Scientist: How does a nanobody grip a site where greasy side chains, charged groups and exposed backbone lie side by side? The target is a histidine phosphatase family protein from Rhodohalobacter sp.

Target sequence: MKKKILIMRHAKSSWSDEKLRDFDRPLNSRGEKDAPKMGRYLKEMGIIPDQIFSSPAERAKLTTLAVAKELGMDSVAIRWDEELYFGNPMAYLNAIRSADQDSSVVMTVGHNPMSAEIMSALSLQSFTHQVPTAALACFEADVENWKDIKQSGCKLLWIVSPKDI

Starting nanobody: QVQLVESGGGLVQAGGSLRLSCAASGFRIRFHVIWWYRQAPGKEREWVAAISNGGTLTWYADSVKGRFTISRDNAKNTVYLQMNSLKPEDTAVYYCNVALDIRGGDSVDYWGQGTQVTVSA

Colleague: It has to cover the greasy parts while giving buried polar groups new partners. Every structure and binding outcome here is computed, not measured. Numbering runs sequentially along each chain, not by an antibody scheme.

Scientist: Can I order N53Y+G55V without worrying about losing binding?

Colleague: No, predicted binding drops sharply. In CDR2, N53 hydrogen-bonds to target Y41 and the I159 backbone, while the G55 backbone bonds to target D164. The variant has no reliable placement. Either larger side chain might crowd this turn.

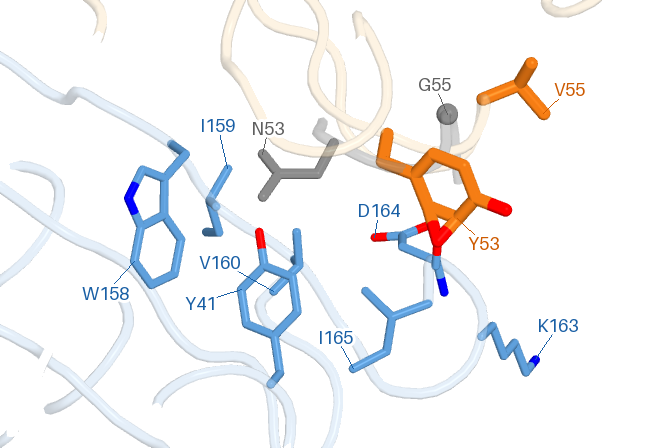
N53Y+G55V near target Y41, I159 and D164, with old side chains gray, new ones orange and target residues blue. In every panel, a dashed line is a polar contact in that particular model; the text counts only contacts that most of the models share.

Scientist: What's your verdict on L57A+D109N?

Colleague: A major hindrance, computationally. L57 in CDR2 rests against target P132 and I159, and D109 in CDR3 forms a salt bridge with target K155. One swap trims a hydrophobic contact and the other removes a charge. With no trustworthy pose, I can't divide the blame.

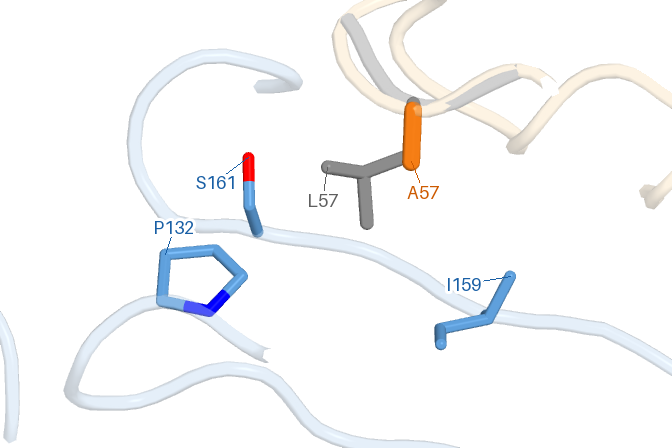
L57A, laid onto the earlier pose, near target P132 and I159.

Scientist: Does H32N+L57W compromise recognition?

Colleague: No, predicted recognition improves. Position 32 in CDR1 only grazes target L157 and W158, before and after. W57 keeps leucine's partners and adds target F127 and V160, though a few contacts elsewhere shift. The broad ring plausibly covers this hydrophobic patch better, but the swaps come as a pair. Both enter the working design.

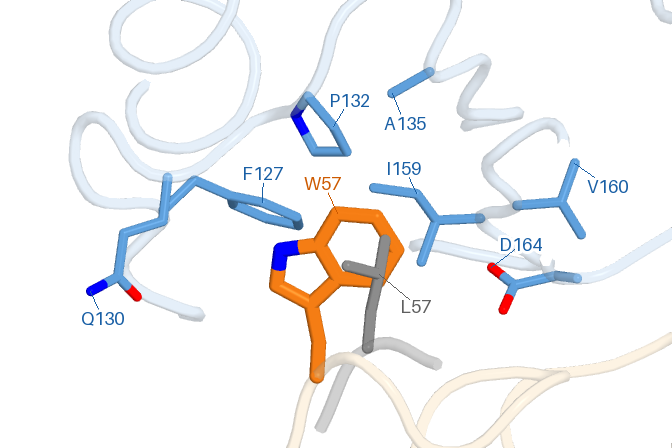
L57W near target F127, P132, I159 and V160.

Scientist: Is N53P likely to gain or lose affinity?

Colleague: Likely to lose a great deal. N53 lies against target W158 and V160 and bonds to the I159 backbone. Proline lacks both the side-chain amide and the backbone NH, and it constrains the loop, which may explain why no credible complex emerges.

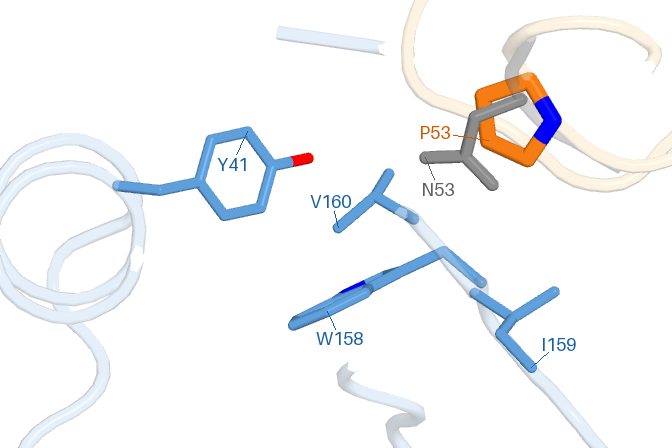
N53P near target W158, I159 and V160.

Scientist: Does W57K bind better or worse than the working design?

Colleague: Far worse, by prediction, with no dependable pose. Tryptophan covers target F127, P132, I159 and V160. Lysine offers a narrow chain and a charge that is costly to bury, presumably a poor match for that surface.

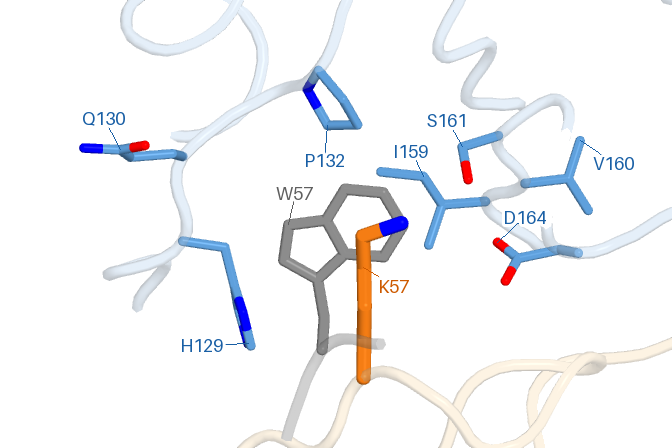
W57K near target P132, I159 and V160.

Scientist: Does binding survive D101F+G104R intact?

Colleague: Yes, and it is predicted to improve. In CDR3, D101 gives up a salt bridge with target K4, but phenylalanine still touches K4 and adds I47. Position 104 goes from no steady contact to brushing target G46 and I48. Added nonpolar contact may outweigh the lost charge pair, though neither swap is isolated. Both carry forward.

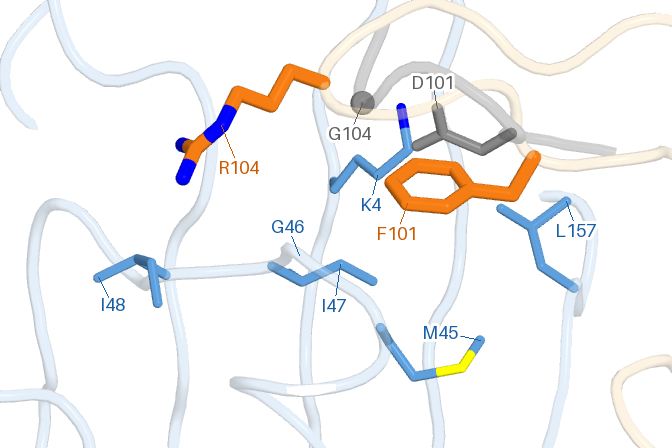
D101F+G104R near target K4, G46, I47 and I48.

Scientist: Can I safely order F31Y+S52F?

Colleague: No, expect a steep loss. F31 in CDR1 lightly touches target Y41, E44, M45 and W158, and S52 in CDR2 skims target I159. The variant finds no convincing placement. The extra bulk may not fit, but such faint contacts don't explain the result.

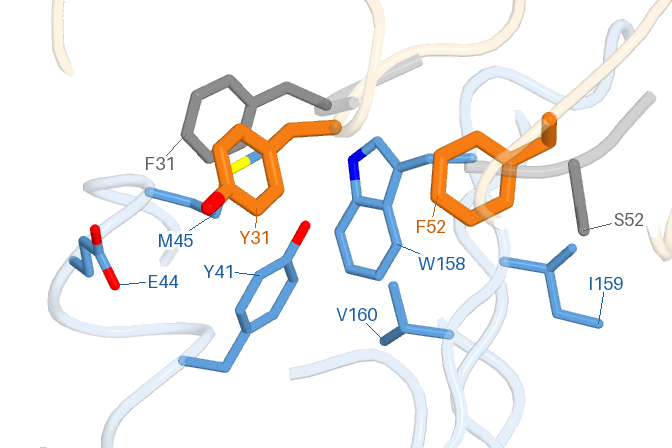
F31Y+S52F near target Y41, M45, W158 and I159.

Scientist: Is R104K+D109Y a help, a hindrance or neither?

Colleague: A large predicted hindrance. K104 leaves target G46 and I48 and merely grazes M1. Y109 hydrogen-bonds to target E140 and leans on K155, but the salt bridge is gone. Losing that charge pair is a plausible cause, although lysine may contribute.

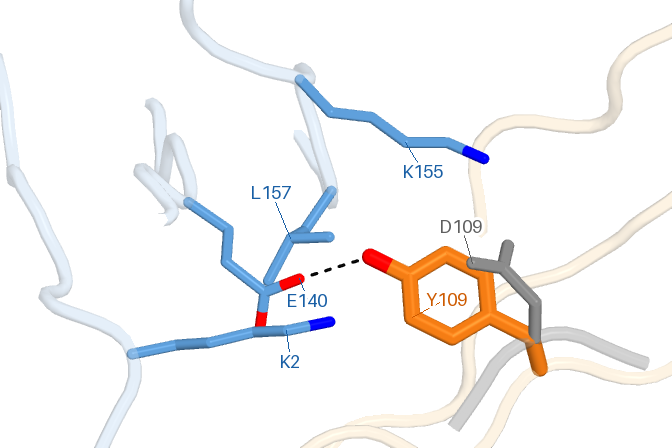
D109Y near target E140 and K155.

Scientist: Does N53G+W57N compromise recognition?

Colleague: Yes, predicted recognition weakens. G53 loses asparagine's hold on target W158, I159 and V160. N57 keeps a bond that tryptophan now makes to the target's Q130 backbone, but abandons the patch around P132 and I159. The binder's T56 also loses its bond to target D164. Together, the smaller residues seem to leave CDR2 with too little grip.

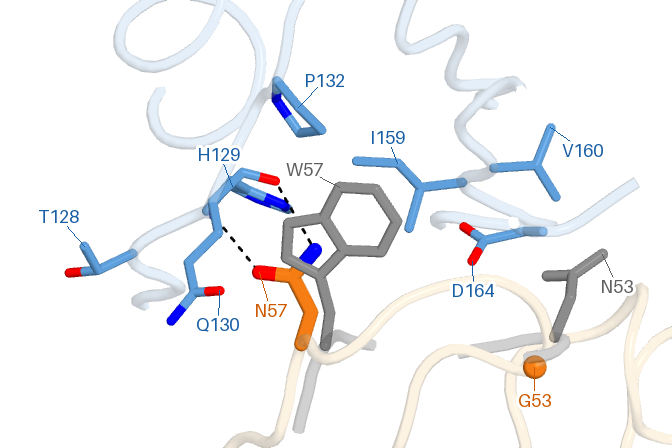
N53G+W57N near target Q130, P132, I159 and V160.

Scientist: Assess R103G for affinity.

Colleague: Likely to gain. R103 in CDR3 has no steady partner, whereas glycine sits lightly against target K4, M45, G46 and I47. The binder's F101 trades target K4 for L157 and W158, and its R104 reaches target V105. I infer that glycine's small size or flexibility lets the loop settle better. It joins the working design.

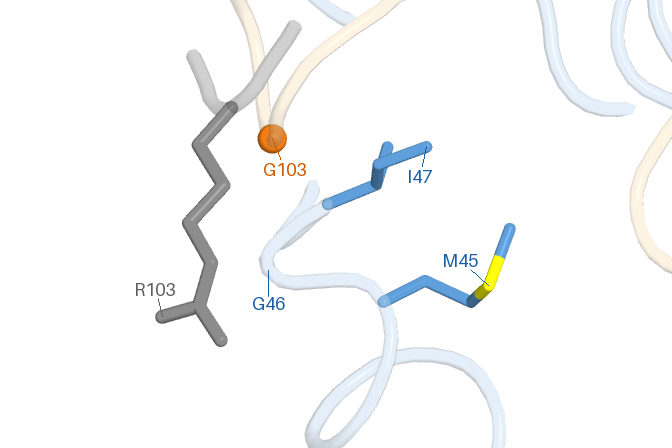
R103G near target M45, G46 and I47.

Scientist: I'm considering A99V+G103Y. Better or worse?

Colleague: Worse; modelled binding drops. V99, in CDR3, presses more firmly on target L157 than alanine does, and Y103 rests on target G46. However, the binder's R104 loses target V105 and its D106 loses target M1. Added bulk at either position may displace the loop.

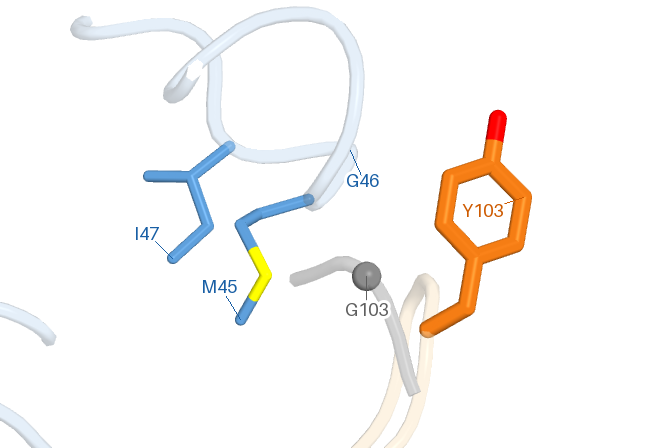
G103Y near target M45, G46 and I47.

Scientist: Does binding come through V33F intact?

Colleague: No, it weakens drastically in the prediction. V33 in CDR1 nestles against target L156, L157 and W158 and pairs backbone to backbone with L157. No reliable complex forms with phenylalanine, whose ring is probably too large for such a close approach.

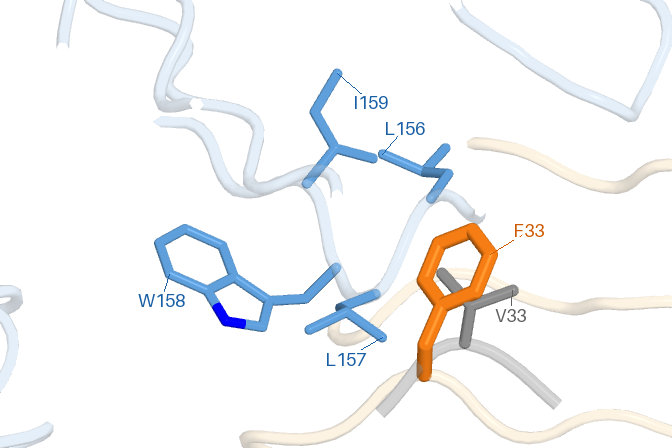
V33F near target L156, L157 and W158.

Scientist: Can I order I34M without losing binding?

Colleague: Yes, binding is expected to hold steady. Neither side chain at this CDR1 position makes lasting target contact. With no advantage, I34 stays.

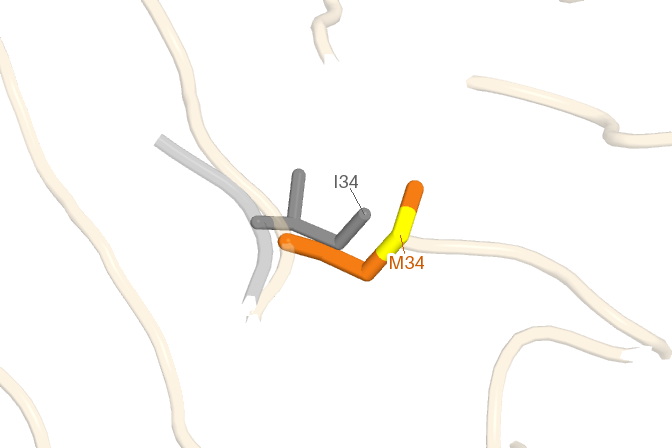
I34M, with no target residue close enough to draw.

Scientist: Your verdict on R104Q+G105Y?

Colleague: A severe hindrance, as modelled. By now R104 bonds to the target's I48 backbone, forms a salt bridge with D50 and touches V105. Glutamine keeps only the backbone bond. Y105 meets target S104 but loses glycine's backbone bond to target K4, and the binder's F101 slips off target M45 and W158. Lost charge and a reshaped loop could both matter.

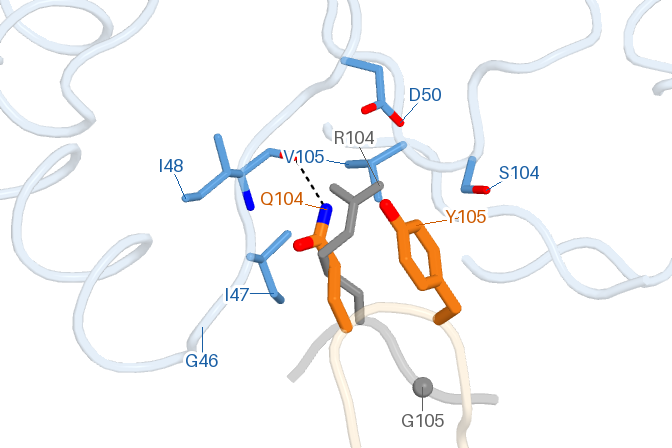
R104Q+G105Y near target I48, D50, S104 and V105.

Scientist: Is recognition compromised by A99V+D106N?

Colleague: Yes, badly, according to the prediction. V99 sits more snugly against target K155 and L157. N106 keeps target M1 but loses aspartate's contact with K2, including the backbone bond. The binder's R104 also lets go of target I48 and D50. Both variants containing A99V fare worse, but each carries another swap, so valine's role stays uncertain.

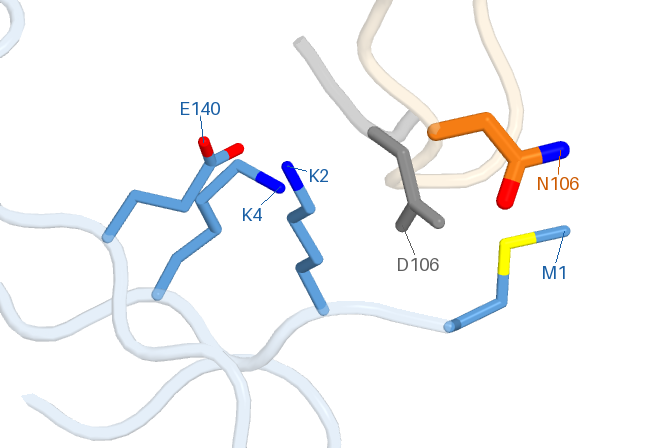
D106N near target M1 and K2.

Scientist: Would G103R+S107D gain or lose affinity?

Colleague: It is predicted to lose heavily. R103 only brushes target G46, undoing an earlier favorable swap. S107 hydrogen-bonds to target E140. Aspartate instead gains a salt bridge with target K4 but puts a negative charge beside E140, and the binder's F101 leaves target L157 and W158. Repulsion probably adds to the cost of restoring arginine.

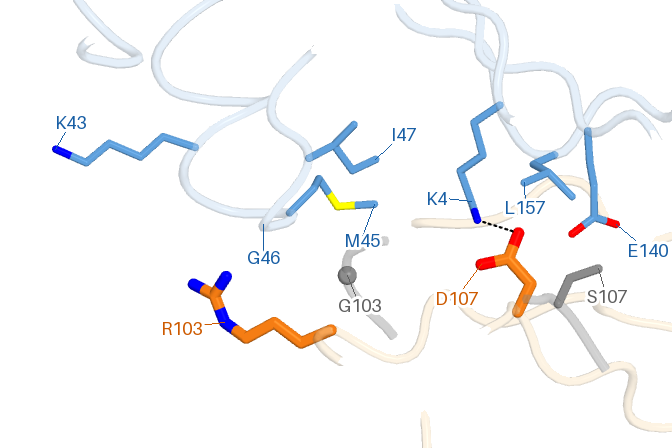
G103R+S107D near target K4, G46 and E140.

Scientist: Which design comes out best overall?

Colleague: The one carrying H32N+L57W+D101F+R103G+G104R. It is predicted to bind far better than the start, with a confidently modelled interface.

Its sequence: QVQLVESGGGLVQAGGSLRLSCAASGFRIRFNVIWWYRQAPGKEREWVAAISNGGTWTWYADSVKGRFTISRDNAKNTVYLQMNSLKPEDTAVYYCNVALFIGRGDSVDYWGQGTQVTVSA

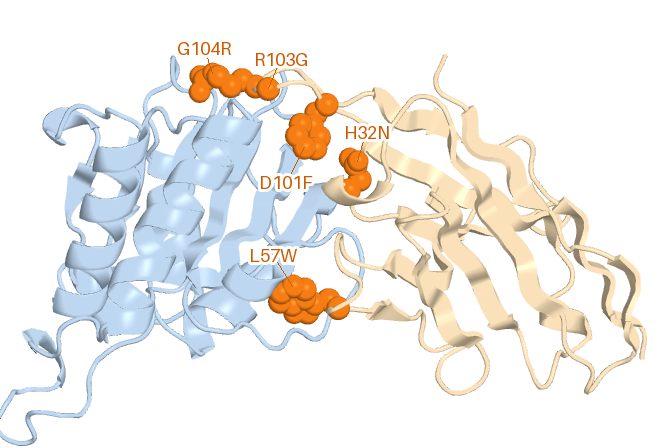
The final complex, with the target pale blue, the binder pale orange and side chains that differ from the start as orange spheres.

Scientist: So what does this target want from a binder?

Colleague: The predictions favor hydrophobic cover around the target strand from L156 to V160. On the binder, that means compact V33 pairing with the strand, N53 bonding to its backbone, and broad aromatics: W57 over target P132, I159 and V160, W59 over F127 and L156, and F101 over M45, I47, L157 and W158.

Around that core, they favor matched polar partners: binder R104 with target D50, D109 with K155, neutral S107 with E140, T56 with D164, and D106 with the K2 backbone. Glycine appears to suit binder positions 103 and 105.

Avoid a large ring at binder position 33, proline at 53, lysine at 57 and arginine at 103. The evidence from paired swaps is less direct, but it also argues against crowding the CDR2 turn, removing the charges at 104, 106 or 109, and placing an acid beside target E140.